The starting design is a nanobody aimed at a Clp1 N-terminal beta-sandwich domain-containing protein from Brachionus.

Target sequence: MQEFTLEPLTELRIETSVKCTLQLKSGFAEIFGTELSKNKDYTFPNGGKFAAFTWHGCTITISFLKKKII

Starting nanobody: QVQLVESGGGLVQAGGSLRLSCAASGRTDSIVRVGWFRQAPGKEREIVGAIRWRSGKTYYADSVRGRVTISRDYAQNTVYLQMNSLKPEDTAVYYCAAAIMEPIGGGTLKLGRLYWGQGTQVTVSS

Co-folded model of the target and the binder:
């Protein structure tokens, strides 16, 4: 799990080959124009291309589903 | 490295107009957005508006909607803030900032970061 603090007017762009889960921890952010709820899981499939954008700043976390090795 | 220089600030009477400029130099090819911010004495810095570098699409804060216009000149790497119908509450130091996307975490992620100019004073008298 990684935490990112985004400055106003900036975004975090994600392009991943594995499933990931994003949470908004503080501030305000949107994905595809939709405002995120704080502490809610937003799950994206592998191969997803998306970005979390903020007008006023935010803190978000991203967790990637890692392949299990036996 | 990117450098930003604001200019065009000054004293203007209420109801007047002023045009600010933000000249960018250095590694400008990585800029994705340019924003205008302002900070009045004793207040936090707040966004005024922004422009997407390539498309020219603009965004404005509610407090200035209908009174400001942001535009750009590709040939001069310059962004403008046209302010009309100025009010005393518009008095502030105005800053431009460039958002630049940087790869992080082995290339899976890109994070935007702001680079700031030094600011230009706008004073609106009644």
């Amino acid at each position: 799990m990684q935490e990112f603090t985004l400055e106003p007017l900036t975004e975090l762009r994600i392009e991943t080959s594995v499933k990931c889960t994003l949470q908004l921890k503080s501030g305000f952010a949107e994905i595809f124009g939709t405002e995120l709820s704080k502490n809610k899981d937003y799950t994206f499939p592998n191969g997803g291309k998306f970005a979390a954008f903020t007008w006023h700043g935010c803190t978000i976390t991203i967790s990637f589903l890692k392949k299990k090795i036996i | 490295q990117v450098q930003l220089v604001e200019s065009g600030g000054g004293l203007v009477q209420a109801g007047g107009s002023l045009r600010l400029s933000c000249a960018a130099s250095g590694r400008t090819d990585s800029i994705v957005r340019v924003g205008w911010f302002r900070q009045a004495p004793g207040k936090e810095r707040e966004i005024v508006g922004a422009i997407r570098w390539r498309s020219g699409k603009t965004y404005y804060a509610d407090s200035v909607r209908g009174r400001v216009t942001i535009s750009r000149d590709y040939a001069q790497n310059t962004v403008y803030l046209q302010m009309n119908s100025l009010k005393p509450e518009d008095t502030a130091v105005y800053y431009c900032a460039a958002a630049i996307m940087e790869p992080i975490g082995g290339g899976t992620l890109k994070l935007g970061r702001l680079y700031w100019g030094q600011g230009t004073q706008v004073t609106v008298s009644s």

Residues are numbered sequentially along each chain, not by an antibody scheme. All structures and binding outcomes here are computational predictions, and none has been measured.

The nanobody's CDR3 runs alongside a target strand, with the backbones of residues 108, 110 and 112 hydrogen bonding to target Glu15, Arg13 and Glu11. Between them, Leu109 and Leu111 rest against hydrophobic target side chains. Nearby, nanobody Phe37, Ile47, Ala50 and Tyr59 cover target Pro8, Leu9 and Trp55, while Arg33 forms a salt bridge with target Glu11.

Each candidate carries mutations in the nanobody and is compared with the reference, the best design up to that point.

## Candidate 1: T108Y/K110Y

Thr108 bonds through its backbone to target Glu15 and touches Phe64, while Lys110 offers only its backbone bond to Arg13. With tyrosine at both, the nanobody is more likely to bind, by the model, and this becomes the reference.

Both backbone bonds survive. Tyr110 adds contact with Arg13 and Glu15, though Tyr108 gives up Phe64. This comparison alone cannot divide the credit.

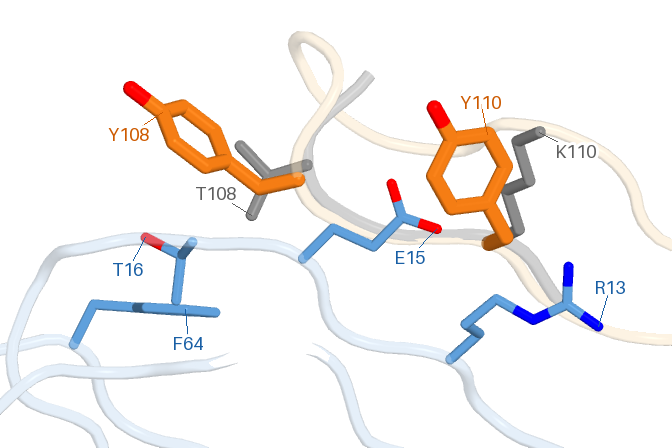
T108Y/K110Y near target Arg13, Glu15 and Phe64, with old side chains in gray, new ones in orange and target residues in blue. In every panel, a dashed line is a polar contact in that particular model; a bond that most other predictions lack is treated as absent in the text.

## Candidate 2: Y108T

Tyr108, bonded by its backbone to target Glu15, returns to threonine. The predicted effect is negative.

Thr108 recovers Phe64, but Tyr110 loses its contact with Arg13. The tyrosine at 108 may help indirectly here, by positioning the one at 110.

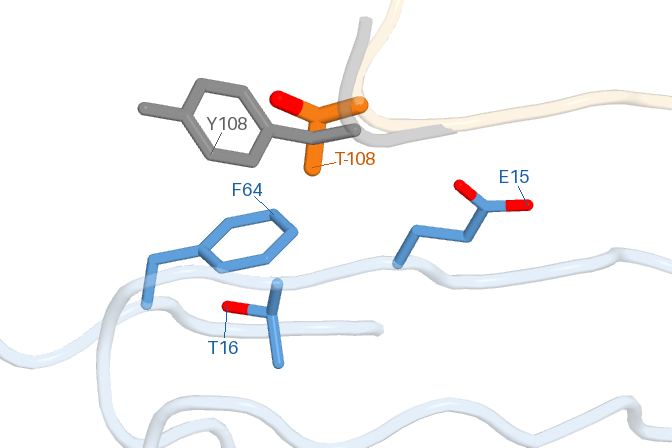
Y108T beside target Glu15, Thr16 and Phe64.

## Candidate 3: Y110K

Tyr110, which lies against target Arg13 and Glu15, returns to lysine. This is a predicted loss, so both tyrosines stay.

Only the backbone bond to Arg13 remains. A ring probably offers the arginine a broad surface to lie on, whereas lysine brings a flexible chain and a like charge.

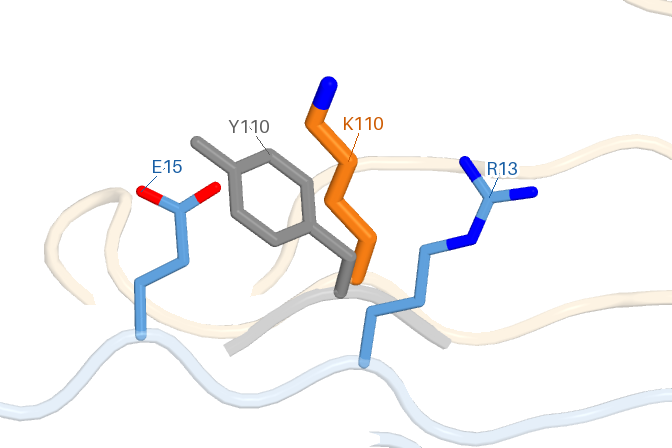
Y110K beside target Arg13 and Glu15.

## Candidate 4: M101F

Met101, in contact with target Glu11 and Arg13, becomes phenylalanine. By the model, the candidate is much less likely to bind.

Phe101 touches the same two residues, so the contacts do not explain the drop. A rigid, nonpolar ring may fit this charged pair less well than pliable methionine.

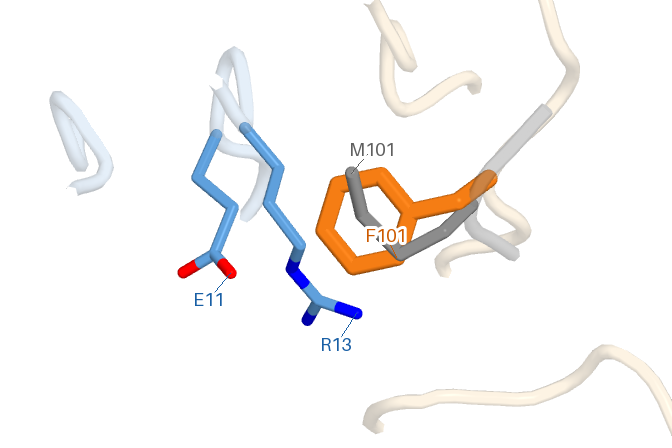
M101F with target Glu11 and Arg13.

## Candidate 5: G35D/A50G/G107E/Y108E

Gly35 grazes target Leu9 and Ala50 sits against it. At the other end of the site, Gly107 brushes Glu15 and Tyr108 bonds to its backbone. Changing all four gives a large predicted loss.

The model cannot place the nanobody reliably, so there are no new contacts to read. A charge beside Leu9 and two acids near Glu15 are plausible liabilities, but none is isolated.

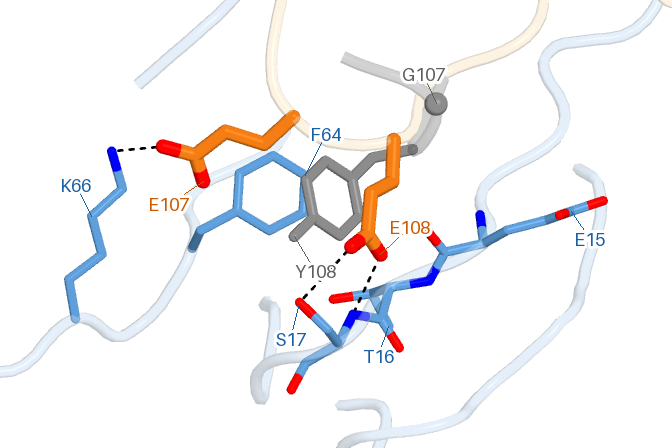
Y108E and G107E near target Glu15, Thr16, Phe64 and Lys66.

## Candidate 6: M101E

Met101, still lying against target Glu11 and Arg13, is replaced by glutamate. The result is a predicted gain and a new reference.

Glu101 keeps contact with Arg13 and forms a salt bridge to it. It also sits close to the like charge of Glu11, but the attraction apparently outweighs that cost, perhaps because nanobody Arg33 already pairs with Glu11.

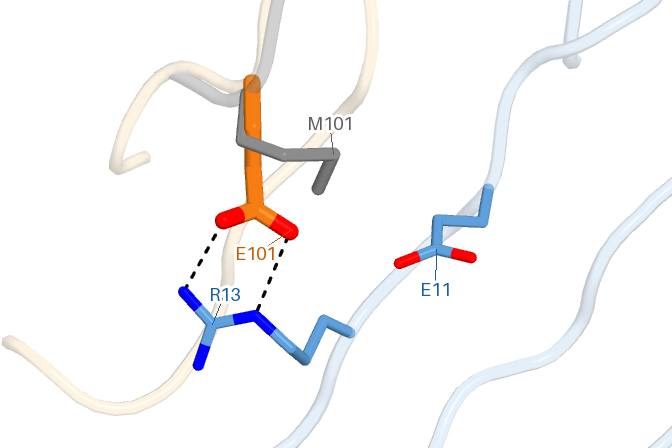
M101E with target Glu11 and Arg13.

## Candidate 7: G112S

Gly112 makes a backbone hydrogen bond with target Glu11. With serine there, predicted binding is essentially unchanged, and the reference keeps glycine.

Ser112 preserves the bond and adds another from its hydroxyl to the Glu11 backbone. The new bond may merely replace one with water, leaving little net benefit.

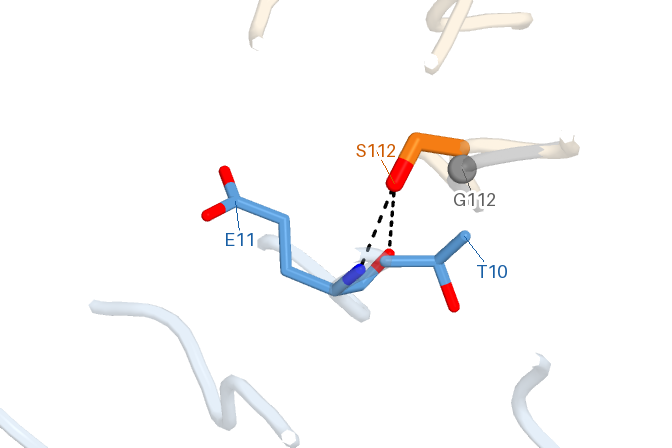
G112S next to target Thr10 and Glu11.

## Candidate 8: G112T/L114F

Gly112 pairs with target Glu11, while Leu114 bonds through its backbone to Glu7 and touches Glu7, Pro8 and Thr10. The predicted effect of mutating both is strongly negative.

Thr112 bonds as serine does and also touches Thr10. Phe114 contacts Leu9 and Thr10 but loses Pro8 and Glu7, hydrogen bond included. Losing that anchor is a likely cause, although threonine's extra bulk could contribute.

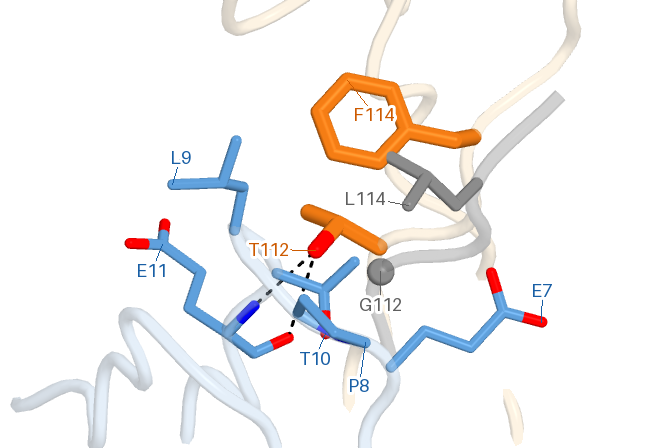
L114F and G112T along target Glu7 through Glu11.

## Candidate 9: Y110R/L114V

Tyr110 covers target Arg13 and Glu15, and Leu114 holds Glu7, Pro8 and Thr10. With arginine and valine in their places, binding is far less likely, by the model.

No dependable bound arrangement emerges. Arginine could repel Arg13, and valine may be too short to fill leucine's place, but their effects cannot be separated.

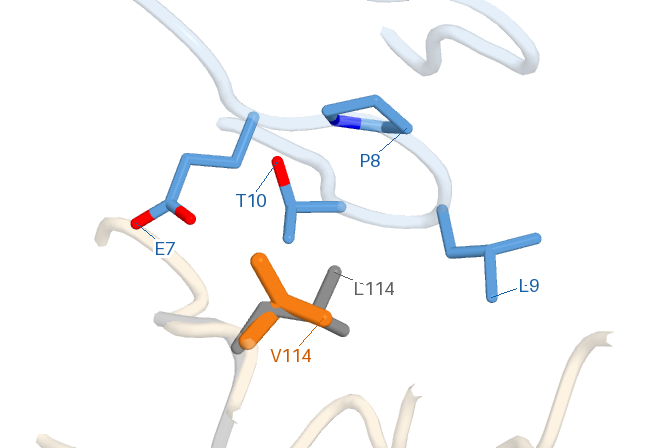
L114V near target Glu7, Pro8, Leu9 and Thr10.

## Candidate 10: Y59L/G107R/Y108T/G112S

Tyr59 touches target Trp55, Gly107 skims Glu15, and Gly112 pairs with Glu11. Tyr108 bonds to Glu15 and, in this reference, also reaches Phe64. Together the mutations bring a predicted gain, and all four carry forward.

Leu59 contacts both Phe53 and Trp55, while Arg107 still only brushes Glu15. Thr108 keeps both of the tyrosine's partners, Ser112 adds its hydroxyl bond, and nanobody Val32 now meets Glu11. On their own in earlier backgrounds, Y108T is a predicted loss and G112S neutral. That makes Leu59's wider hydrophobic contact an appealing explanation, though it is never tested alone.

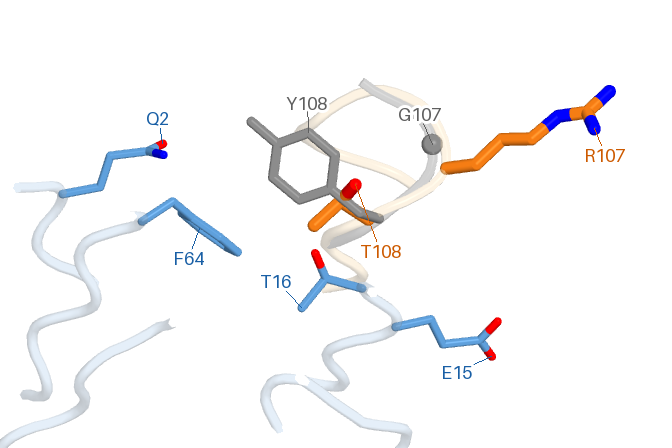
Y108T and G107R near target Gln2, Glu15, Thr16 and Phe64.

## Candidate 11: Y110G

Tyr110, now contacting just target Arg13, is cut back to glycine. A large predicted loss follows.

The backbone bond persists and Glu101 gains contact with Arg13, but that seemingly cannot replace the ring. Glycine's flexibility may also loosen the paired strand.

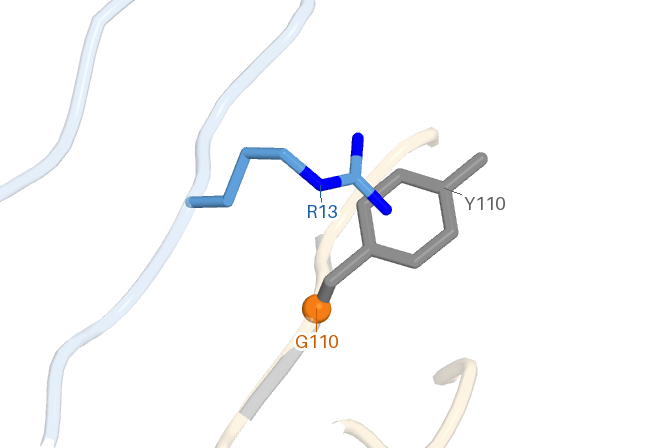
Y110G beside target Arg13.

## Candidate 12: E101Y

Glu101, salt-bridged to target Arg13 and close to Glu11, becomes tyrosine. The model rates this candidate less likely to bind.

Tyr101 touches both residues and hydrogen bonds to Glu11, but the salt bridge is gone. Tyr110 also loses contact with Arg13, and nanobody Arg52 ends up near that like charge. Charge pairing appears to matter more here than added surface.

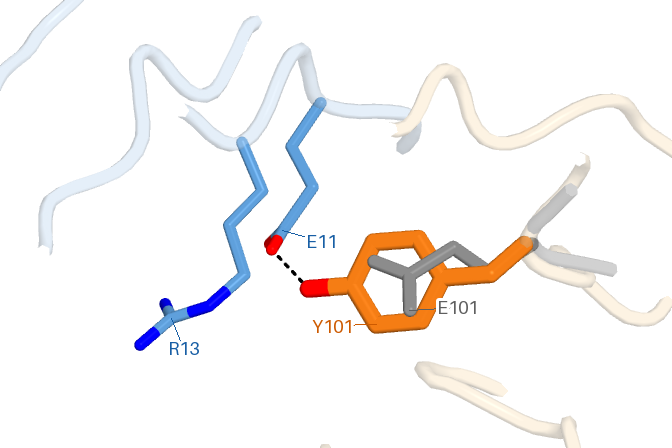
E101Y with target Glu11 and Arg13.

## Candidate 13: A99F

Ala99 makes only glancing contact with target Leu9 and Thr10. Phenylalanine in its place has a strongly negative predicted effect.

Phe99 and Leu114 both reach Leu9, and Glu101 gains contact with Arg13. However, Arg33 loses Leu9, Phe37 loses Pro8 and Val32 loses Glu11. The ring probably wedges into a space that is already well filled.

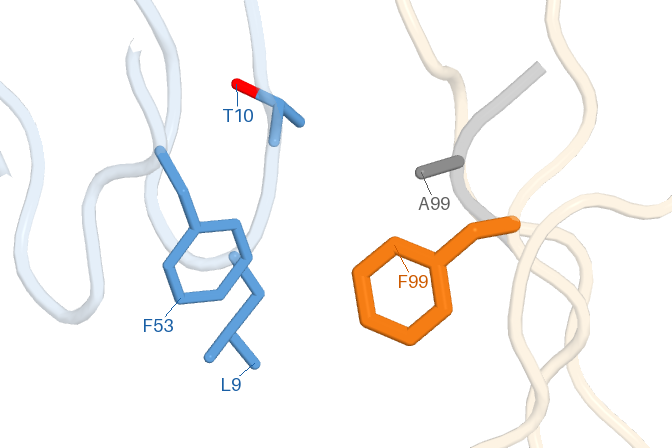
A99F near target Leu9, Thr10 and Phe53.

## Candidate 14: Y110W

Tyr110, bonded to target Arg13 and lying against it, becomes tryptophan. The prediction stays about level, and tyrosine is retained.

Trp110 makes the same contacts. Set beside lysine and glycine, this suggests that an aromatic face is what counts, with nothing more to gain from a larger one.

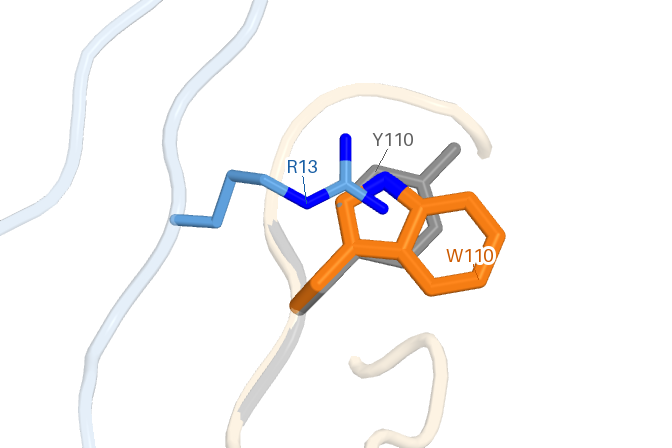
Y110W beside target Arg13.

## Candidate 15: I104Q/S112Y

Ile104 rests on target Phe4, and Ser112 bonds to Glu11 through both backbone and hydroxyl. Swapping in glutamine and tyrosine produces a large predicted loss.

The modelled complex is too uncertain to interpret. Glutamine may weaken the hydrophobic contact with Phe4, tyrosine may crowd the paired strands, or both.

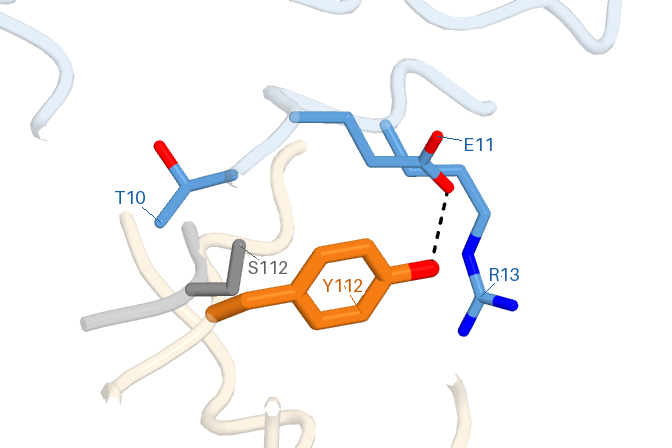
S112Y near target Thr10, Glu11 and Arg13.

## Candidate 16: L111V/L114H

Leu111 sits against target Leu6 and Leu12, while Leu114 bonds to Glu7 and touches Glu7 and Thr10. This pair of mutations makes binding less likely, by the model.

His114 keeps those contacts and adds hydrogen bonds to Glu7 and the Pro8 backbone. Val111, though, only grazes Leu6 and Glu11, and Val32, Phe37 and Ala50 each lose a contact. The lost packing plausibly outweighs the new bonds, but neither mutation is isolated.

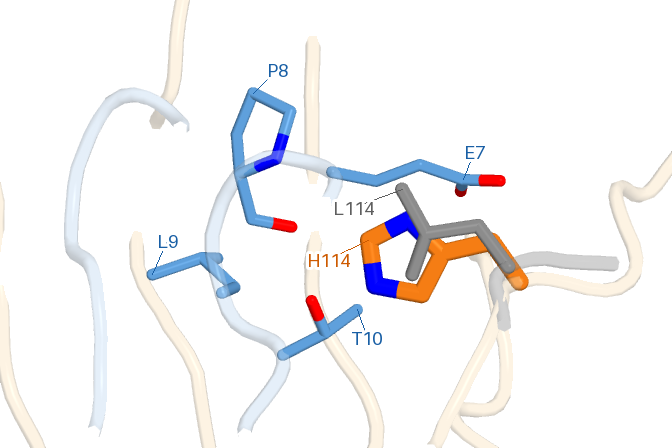
L114H near target Glu7, Pro8, Leu9 and Thr10.

## Candidate 17: V32P/L109I

Val32 touches target Glu11, and Leu109 nestles among Phe4, Ile14, Ile62 and Phe64. With proline and isoleucine, the predicted effect is negative.

Pro32 has no stable contact, Ile109 misses Ile62, and Arg33 loses Leu9. New contacts from Glu101 to Arg13 and Ser112 to Thr10 apparently do not compensate. Either an altered CDR1 or a poorer fit at 109 could be responsible.

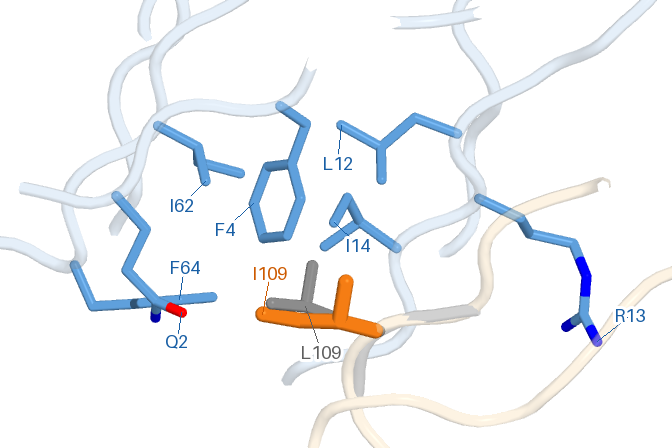
L109I near target Phe4, Ile14, Ile62 and Phe64.

## Candidate 18: S112P

Ser112, with its backbone and hydroxyl bonds to target Glu11, becomes proline. The predicted loss is large.

Pro112 touches Leu6, Thr10 and Glu11 but makes neither bond, having no backbone NH or hydroxyl. Leu111 shifts from Leu6 and Leu12 to Phe4, and Val32 loses Glu11. Since glycine manages without a hydroxyl, disrupted strand pairing is the likely cause.

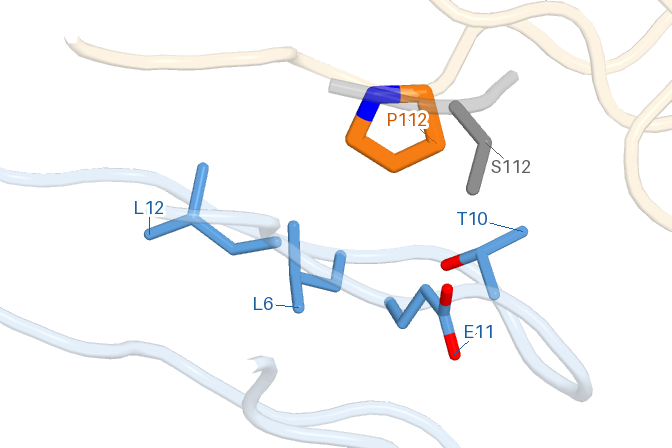
S112P among target Leu6, Thr10, Glu11 and Leu12.

## Candidate 19: E101M/R107A/Y110S/S112G

Glu101 and Tyr110 both engage target Arg13, Arg107 brushes Glu15, and Ser112 bonds to Glu11. With all four replaced, the model finds binding much less likely.

Met101 touches Glu11 and Arg13 without a salt bridge, Ala107 makes no lasting contact, and Ser110 and Gly112 keep only backbone bonds. Val32 also loses Glu11, and Arg33 loses Leu9. Removing both the acid and the ring from Arg13 probably does most of the damage, in line with the single mutations.

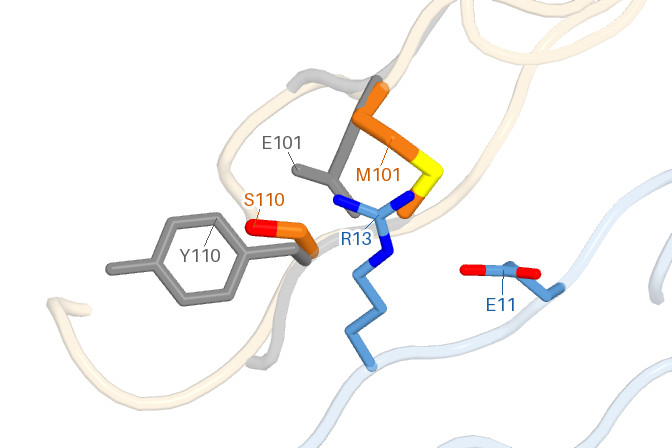
Y110S and E101M with target Glu11 and Arg13.

## The best design and what the target favors

Candidate 10 is the best overall. It differs from the start by Y59L/M101E/G107R/K110Y/G112S, has a confidently predicted interface, and is far more likely to bind, by the model.

Final nanobody: QVQLVESGGGLVQAGGSLRLSCAASGRTDSIVRVGWFRQAPGKEREIVGAIRWRSGKTLYADSVRGRVTISRDYAQNTVYLQMNSLKPEDTAVYYCAAAIEEPIGGRTLYLSRLYWGQGTQVTVSS

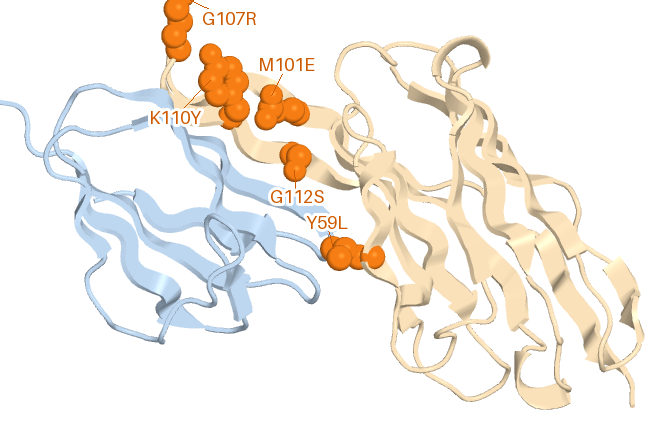
The whole final complex, with the target in pale blue, the nanobody in pale orange and side chains that differ from the start as orange spheres.

The predictions favor a CDR3 that pairs its backbone with target Glu11, Arg13 and Glu15 and holds Glu7 through residue 114. The clearest side-chain preferences surround target Arg13: glutamate at nanobody position 101 for a salt bridge, and tyrosine or tryptophan at 110 to lie against it. Glycine and serine both suit 112, while the choice between threonine and tyrosine at 108 may depend on the surrounding mutations.

The modelled hydrophobic contacts come from nanobody Ile104, Leu109 and Leu111 against target Phe4, Leu6, Leu12, Ile14, Ile62 and Phe64, from Leu114 against Thr10, and from Leu59 against Phe53 and Trp55. These aliphatic residues look worth keeping, though they are only changed in combinations. Phe37, Ile47 and Ala50 enclose target Leu9, and Arg33 pairs with Glu11 beside them.

The predictions disfavor a bulky ring at 99, aromatics at 101, lysine or glycine at 110, and proline at 112. They also give little reward for extra hydrogen bonds when those come with lost packing or a lost salt bridge.